Side-chain swaps in a minibinder for an O-methyltransferase domain

The target is an O-methyltransferase domain-containing protein from Actinophytocola.

Target sequence: MKGTEDNLLTEPALDAPRIVSAYDWGALGDVIDVGGGDGTLLIALLNEYPALRGQVLDLPDVAEWARKRIDAAGLADRGGAIAGDFFDELPAGAEGYLLAYVLRNRDDEDARRILRRCAEAAGEDGAVFVIETVAERGAHRDLPALTALVESAGLVVADVHDAGEVAVLELSNR

Starting minibinder sequence: MSKEEMAREIARIALKYLVKVEPQSEEEIDEVIGFLARYFKYRGYSHEPIAAVLTALRAELKEELARR

Predicted structure:
């Protein structure tokens, strides 16, 4: 079957170059890519920012796949993967918790639960980053709706970084 | 998102994963399809498009295996 227009065959895996360019991720130190899938975003980040360290957190089989990809990319000294469930308690102590395309299919109640897990893990010192398509076409939530969701979970939108049709929302605890 | 949009996304993601995993037996096919069903549910996709796409892919993979 032939493909159709991009908006009808929108790939949920990534606009990685735009996301990589949208924020100075290298300033964070350690990140966890929560629901990071096969590691594509984290690999792109680690390649661009030599000082960055990070882990994909995802279900066991996915985390194993991401770990293999990170190793094959030559990044095992700075990158890895953690088997976990983002509805459960997350590893604490990272400077950044990234939710790239994790909230898009979720109703508000589940999305708030996920956001609160990230907020708890980040604590006072860490930040949460929501990375979502916010363009009207194909987006589950526009930027005002996403901002309202984030605020309803008790987080503050500290800044919004534009990555084209994707927005990077930088969030902090109150 | 409509059921049709979810089904197209599920199919694209599942096919990319299957190309990388390349299951070589009926047991491996069933294991990968079972994993993909759990994964899409975990990512918030609706049951109906998950079931429709993965049932079709499972059948296609088993037909391909049988032709060897």
């Amino acid at each position: 079957m032939k493909g159709t227009e991009d908006n009808l065959l929108t790939e949920p895996a990534l606009d990685a170059p735009r996301i990589v360019s949208a924020y100075d991720w290298g300033a964070l130190g350690d990140v966890i890519d929560v629901g990071g899938g096969d590691g594509t975003l984290l690999i792109a980040l680690l390649n661009e920012y030599p000082a960055l360290r990070g882990q994909v957190l995802d279900l066991p089989d996915v985390a194993e796949w991401a770990r293999k990809r990170i190793d094959a990319a030559g990044l095992a000294d700075r990158g890895g993967a953690i088997a976990g469930d983002f509805f459960d308690e997350l590893p604490a102590g990272a400077e950044g918790y990234l939710l790239a395309y994790v909230l898009r299919n979720r109703d508000d109640e589940d999305a708030r639960r996920i956001l609160r897990r990230c907020a708890e893990a980040a604590g006072e010192d860490g930040a949460v980053f929501v990375i979502e398509t916010v363009a009207e076409r194909g987006a589950h939530r526009d930027l005002p709706a996403l901002t309202a969701l984030v605020e309803s979970a008790g987080l503050v939108v500290a800044d919004v970084h534009d990555a084209g049709e994707v927005a990077v929302l930088e969030l902090s605890n109150r | 998102m409509s059921k049709e949009e979810m089904a197209r996304e599920i199919a694209r993601i599942a096919l990319k994963y299957l190309v990388k995993v390349e299951p070589q037996s009926e047991e491996e096919i069933d294991e990968v399809i079972g994993f993909l069903a759990r994964y899409f549910k975990y990512r918030g996709y609706s049951h109906e498009p998950i079931a429709a796409v993965l049932t079709a892919l499972r059948a296609e993979l088993k037909e391909e295996l049988a032709r060897r």

All structures and outcomes here come from computer prediction, with no laboratory measurement behind them.

The first mutant carries Lys16Glu and scores about level with the starting design, which remains the template. Lys16, in the binder's first helix, has no lasting contact with the target, so little is lost by replacing it. The glutamate sits near the target's Asp38, an unpromising pairing of like charges. Elsewhere, the binder's Tyr42 and Arg43 gain packing against the target's Phe87 and Phe86, respectively, while Arg43 gives up a backbone hydrogen bond. These changes may roughly cancel.

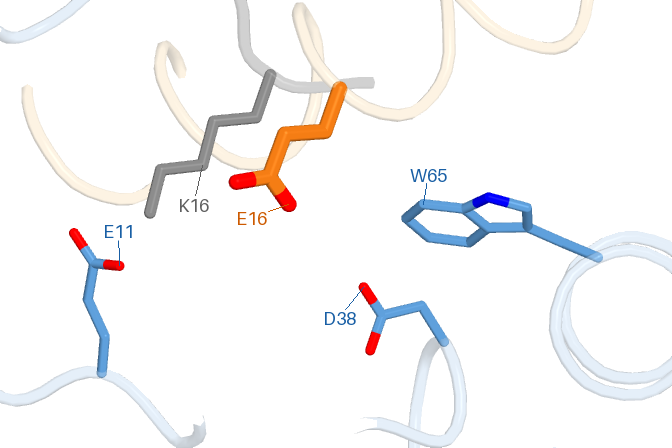
Lys16Glu near the target's Glu11, Asp38 and Trp65, with the old side chain in gray, the new one in orange and target residues in blue. Here and below, any dashes link polar atoms that lie close in one sampled model; the description keeps to bonds found in a majority of the models.

Arg8Lys and Arg43Lys, made together, are predicted to weaken binding. Arg8 has no steady partner, but Arg43, in the second helix, forms a salt bridge with the target's Asp58 and hydrogen bonds with its Gly35 backbone and Asn105. Lysine keeps the charge but lacks arginine's broad guanidinium group, which can engage several partners at once. That makes position 43 the likelier cause, although the swaps are not separated and the mutant cannot be placed reliably on the target.

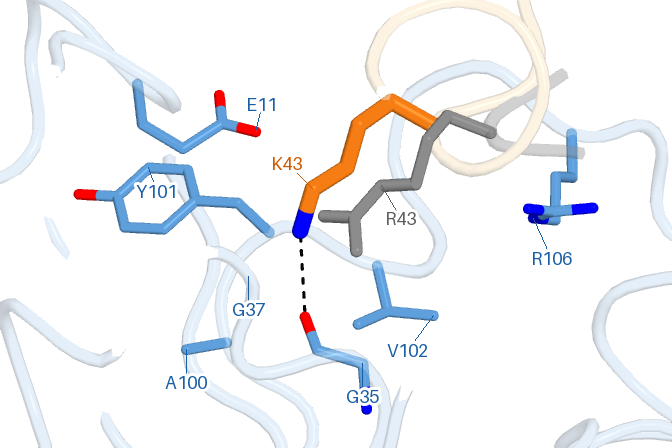
Arg43Lys among target residues including Gly35, Gly37, Tyr101 and Arg106.

With Lys16His, the score hardly moves. The histidine only grazes the target's Leu8, where the lysine had no regular contact. In this pose, position 16 seems to contribute little with any of the side chains tried, and the template keeps its lysine.

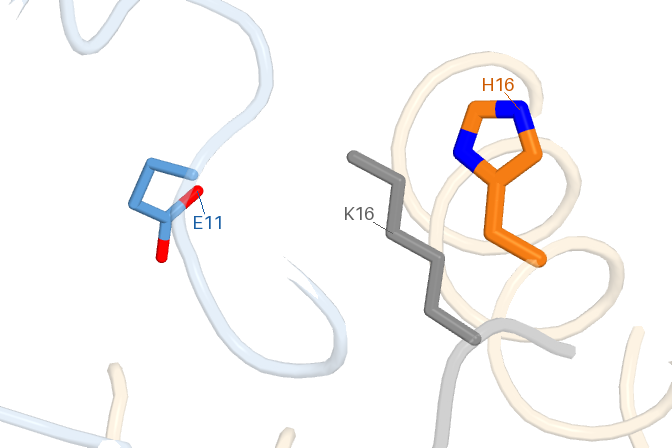
Lys16His beside the target's Glu11.

Lys41Trp is computed to be strongly unfavorable. Lys41, in the second helix, merely brushes the target's Arg106, yet the mutant has no trustworthy bound position. So light a contact does not explain so large an effect.

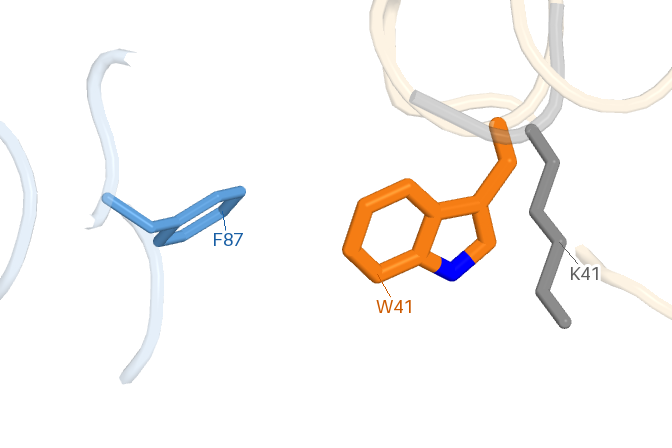
Lys41Trp near the target's Phe87.

Lys41Asp also scores below the template, though by less, and its placement is again uncertain. An acid might be expected to suit the neighborhood of the target's Arg106, but no benefit appears. Since a bulky aromatic and a small acid both lose ground, the lysine may matter through its charge or its support of the helix. It stays in the template.

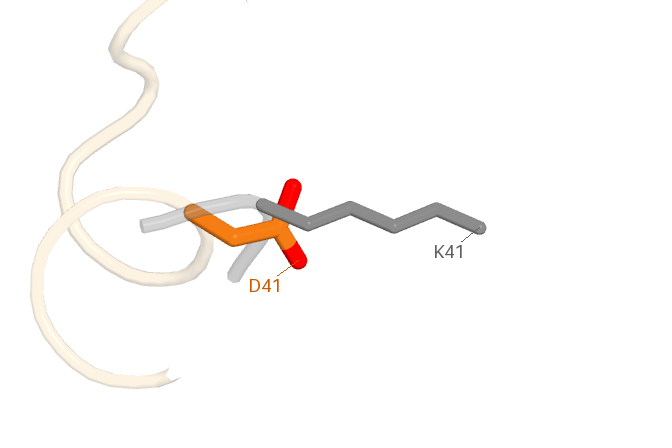
Lys41Asp, with no target residue close enough to be drawn.

Pro49Val leaves predicted binding essentially unchanged. Neither proline nor valine at this third-helix position keeps contact with the target. The binder's Lys16 picks up a hydrogen bond to the target's Asn7, and its Phe35 settles against the target's Leu9, but these distant adjustments bring no clear gain, and the swap is not kept.

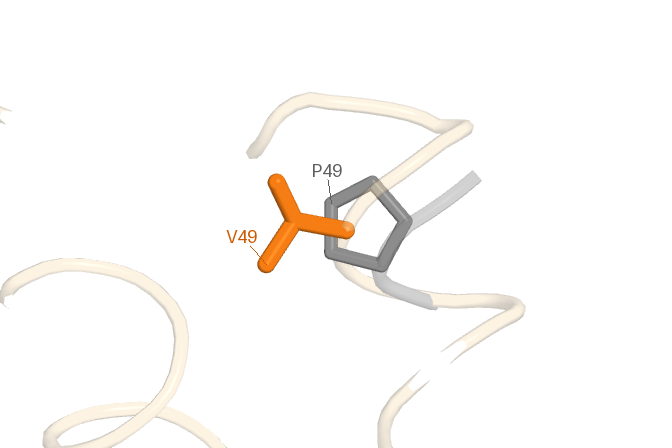
Pro49Val, with no target residue within drawing range.

The Arg12His mutant scores above the template and takes its place. Arg12, in the first helix, only skims the target's loop at Thr10, Glu11 and Pro12, whereas His12 rests against Pro12. A compact, flat ring plausibly fits a proline surface better than a long, flexible side chain. The binder's Lys16 also gains a hydrogen bond to the backbone of the target's Asn7. The improvement comes even though the binder's Arg43 loses its salt bridge to the target's Asp58 in this model.

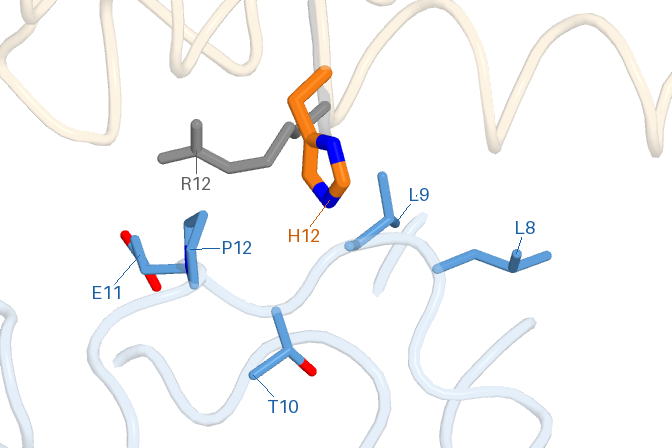
Arg12His beside the target's Leu8, Leu9, Thr10, Glu11 and Pro12.

On the new template, Lys16Arg is computed to be neutral. Arginine makes the same hydrogen bond to the backbone of the target's Asn7 that lysine does, so one positive donor simply stands in for another. The binder's Glu9 slips off the target's Pro12 at no evident cost, and the template is unchanged.

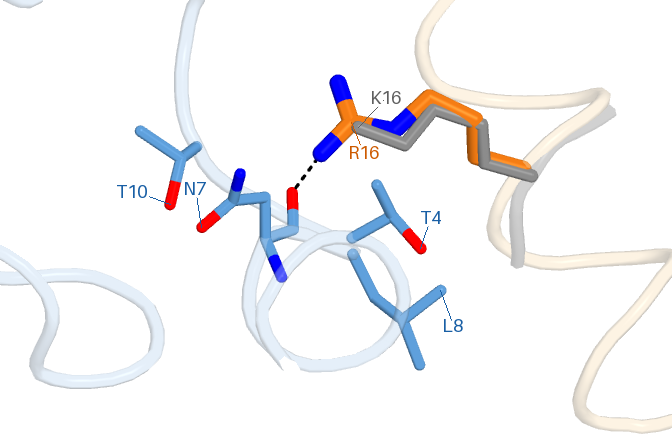
Lys16Arg near the target's Thr4, Asn7, Leu8 and Thr10.

Combining Lys16Arg with Tyr39Trp is predicted to strengthen binding, and both swaps enter the template. Tyr39, in the second helix, lies against the target's Leu9 and Val62 and hydrogen bonds to the Leu9 backbone. Trp39 keeps that nonpolar packing but bonds to the target's Asp58 instead, a good partner for the indole NH. Arg16 holds the backbone of the target's Asn7, adds a further hydrogen bond to that residue and leans on the target's Leu8. Because Lys16Arg alone makes no difference, the tryptophan probably drives the gain, though it may need the arginine alongside it.

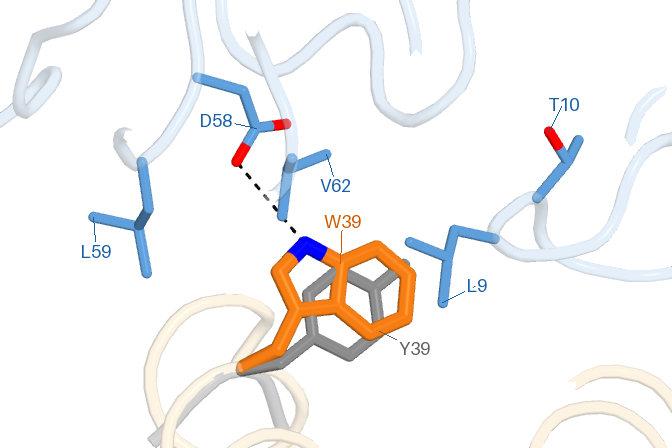
Tyr39Trp with the target's Leu9, Thr10, Asp58, Leu59 and Val62.

Reversing a charge with Lys20Asp is computed to be favorable, and this mutant becomes the template. Lys20, in the first helix, forms a salt bridge with the target's Asp6 and lies against its Leu8. Asp20 leaves both to pack and hydrogen bond with the target's Trp65, and the whole binder shifts. Its Arg16 now pairs with the target's Asp38, its Trp39 reaches Trp65, and its His12 moves from the target's Pro12 to Leu9. The binder's Met6 and Glu9 lose some packing. The gain probably belongs to this whole rearrangement, which even gives position 16 a new role.

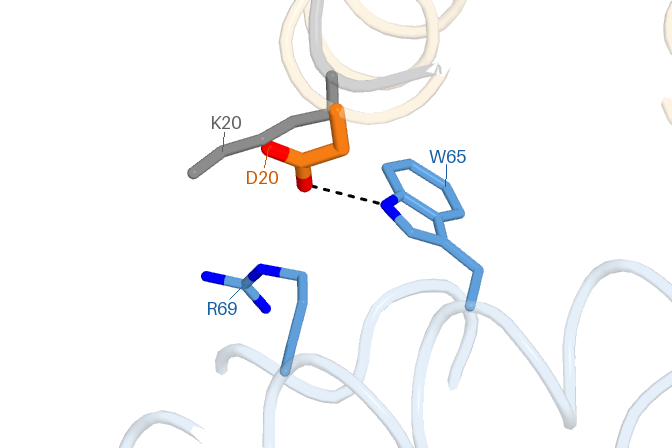
Lys20Asp near the target's Trp65 and Arg69, with the old binder laid onto the new pose.

A mutant with both His12Gln and Glu60Phe scores far below the template. Gln12 sits on the target's Pro12, where His12 sat on Leu9, while position 60, in the third helix, stays clear of the target before and after. The binder slides toward its earlier arrangement, losing the Arg16 salt bridge to the target's Asp38, the Asp20 hydrogen bond to the target's Trp65, and Trp39's packing on that same ring. The histidine may help hold the newer pose, but an indirect effect of the phenylalanine cannot be excluded.

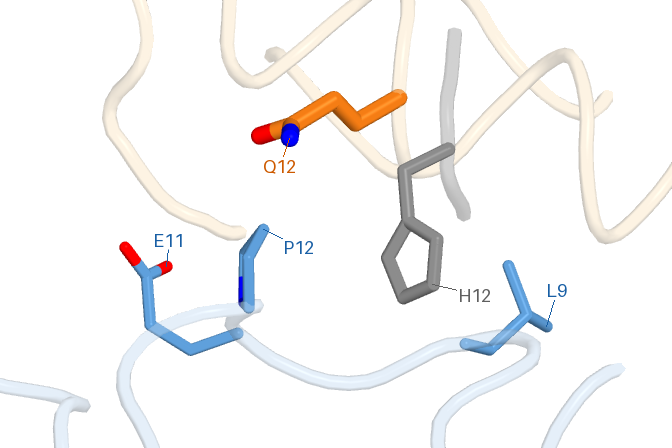
His12Gln beside the target's Leu9, Glu11 and Pro12.

Asp20Asn is predicted to weaken binding sharply. Asparagine is nearly the same size as aspartate but has no charge. It still touches the target's Trp65, and now Leu8 too, but the hydrogen bond is gone and the pose shifts. The binder's Arg16 parts from the target's Asp38, and its Tyr17 comes off Trp65. With aspartate ahead of both lysine and asparagine, the negative charge appears to matter, perhaps because a carboxylate is a stronger hydrogen-bond acceptor and the target's positive Arg69 is nearby.

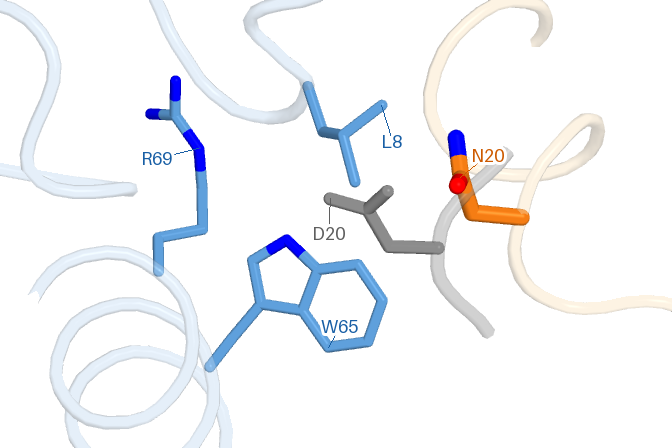
Asp20Asn with the target's Leu8, Trp65 and Arg69.

Tyr45His comes out unfavorable in the computation. Tyr45, in the loop after the binder's second helix, lightly touches the target's Arg104 and Asn105, and histidine brushes only Asn105. The more telling losses are indirect. The binder's Arg43, whose salt bridge to the target's Asp58 is present again in the current template, loses both that and its bond to the target's Gly35 backbone. The binder's His12 also leaves the target's Leu9. The larger ring may help position Arg43, and the tyrosine is retained.

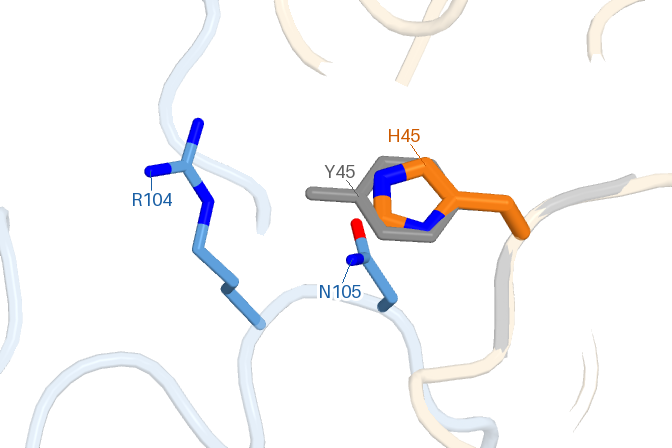
Tyr45His next to the target's Arg104 and Asn105.

Tyr17Lys drops the score far below that of the template. Tyr17, in the first helix, packs against the target's Trp65. Lysine still reaches that residue, but a flexible, charged chain is probably a poor substitute for an aromatic ring against an indole. The binder's Arg43 also loses the target's Asp58 and Phe86. New contacts, including a salt bridge from the binder's Arg38 to the target's Asp61, do not compensate.

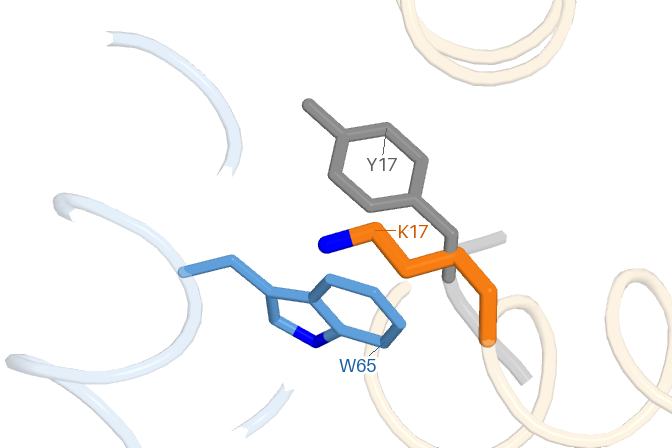
Tyr17Lys against the target's Trp65.

Arg43Ile is computed to be highly unfavorable. In the template, Arg43 hydrogen bonds to the target's Gly35 backbone, pairs with Asp58, lies against Phe86 and uses its own backbone to bond with Asn105. Isoleucine, short and nonpolar, loses all of this and just grazes the target's Asn105 and Arg106. This single swap shows how much rests on position 43, and suggests that the site needs both reach and hydrogen-bond donors.

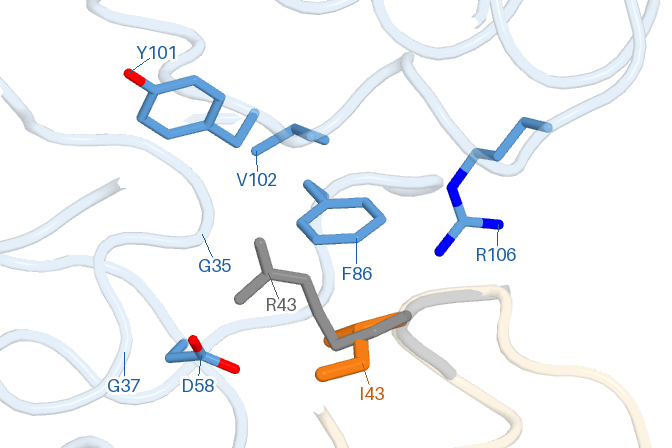
Arg43Ile among target residues including Gly35, Asp58, Phe86 and Arg106.

For Tyr42Phe, the prediction is weaker binding. In the second helix, either ring nestles against the target's Leu59, Asp85, Phe86 and Phe87, and the backbone hydrogen bond to the target's Arg106 survives. Only the hydrogen bond to the Phe86 backbone disappears. This is an unusually clean comparison, and it points to the tyrosine hydroxyl as useful in its own right.

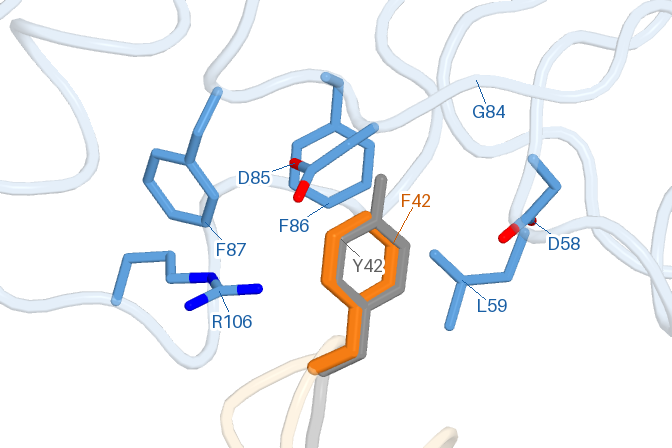
Tyr42Phe with target residues including Leu59, Asp85, Phe86, Phe87 and Arg106.

Phe35Met scores above the template and is carried forward. Phe35, in the second helix, covers the target's Asp61 and Val62, while Met35 touches only Asp61. One helical turn away, the binder's Trp39 leaves the target's Trp65 and settles against Asp58. The slimmer, more flexible methionine may give the tryptophan room to seat better, so a residue can help while making less contact itself.

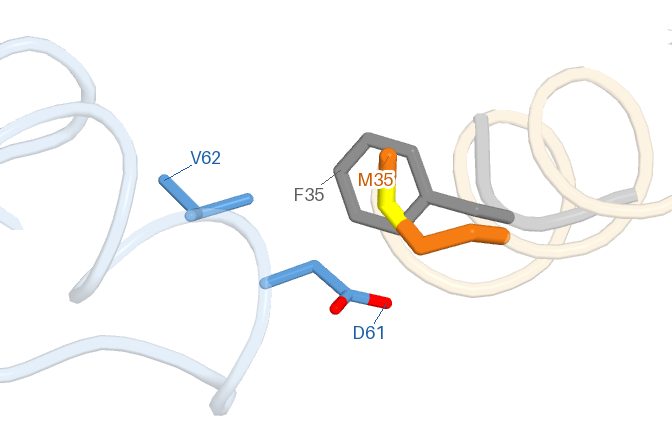
Phe35Met beside the target's Asp61 and Val62.

Together, Tyr17Gln and Gly44Ser are predicted to weaken binding greatly, and the mutant has no dependable pose. Glutamine removes the aromatic ring that meets the target's Trp65, echoing the loss seen with Tyr17Lys. Gly44, however, sits in the loop right after Arg43, just touching the target's Asn105 and Arg106, and serine could disturb a turn that relies on glycine's flexibility. Either swap or both may be responsible, and neither is kept.

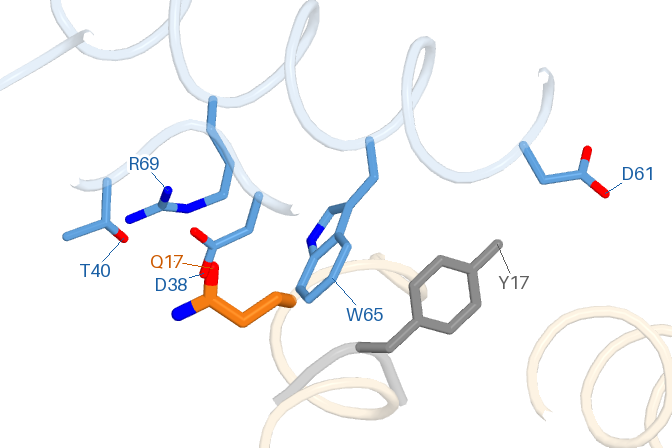
Tyr17Gln near target residues including Asp38, Trp65 and Arg69, with the mutant laid onto the template's pose.

The best design overall is the template that carries Arg12His, Lys16Arg, Lys20Asp, Phe35Met and Tyr39Trp. It scores far above the starting design, and its interface is predicted with confidence.

Final sequence: MSKEEMAREIAHIALRYLVDVEPQSEEEIDEVIGMLARWFKYRGYSHEPIAAVLTALRAELKEELARR

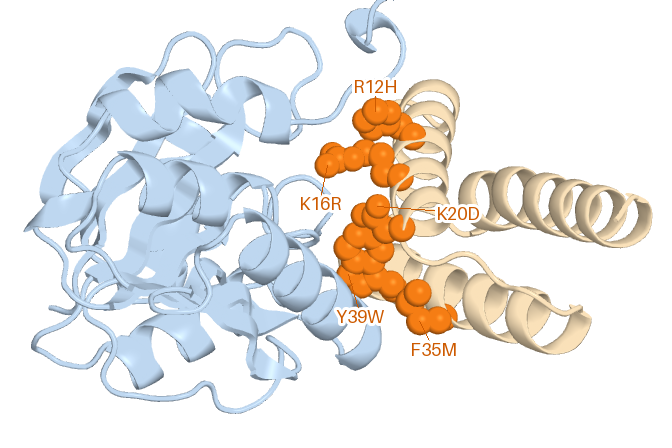
The whole final complex, with the target in pale blue, the binder in pale orange and the side chains that differ from the start as orange spheres.

The predictions favor a binder that grips this target with two helices. On the first, Ile13, Arg16, Tyr17 and Asp20 gather around the target's Trp65, with an aromatic ring preferred at 17 and a carboxylate at 20. In that pose, Arg16 pairs with the target's Asp38 despite lying near its Arg69, and the binder's Glu9 pairs with the target's Arg104. Histidine is favored over arginine at position 12, although it is not among the main contacts of the final model.

On the second helix, the predictions favor flexible methionine at 35, against the target's Asp61, and tryptophan at 39, which packs on the target's Leu59 and Val62 and hydrogen bonds to Asp58. Position 42 calls for tyrosine, with its ring against the target's Leu59, Phe86 and Phe87 and its hydroxyl on the Phe86 backbone. Position 43 calls for arginine, which in the final model bonds to the backbone of the target's Gly35 and Tyr101.

The computed outcomes argue against removing the charge at 20, the ring at 17, the hydroxyl at 42 or the arginine at 43. They also favor leaving the binder's Lys41 and Tyr45 in place, since the swaps tried there score lower even though both residues make only faint contact with the target.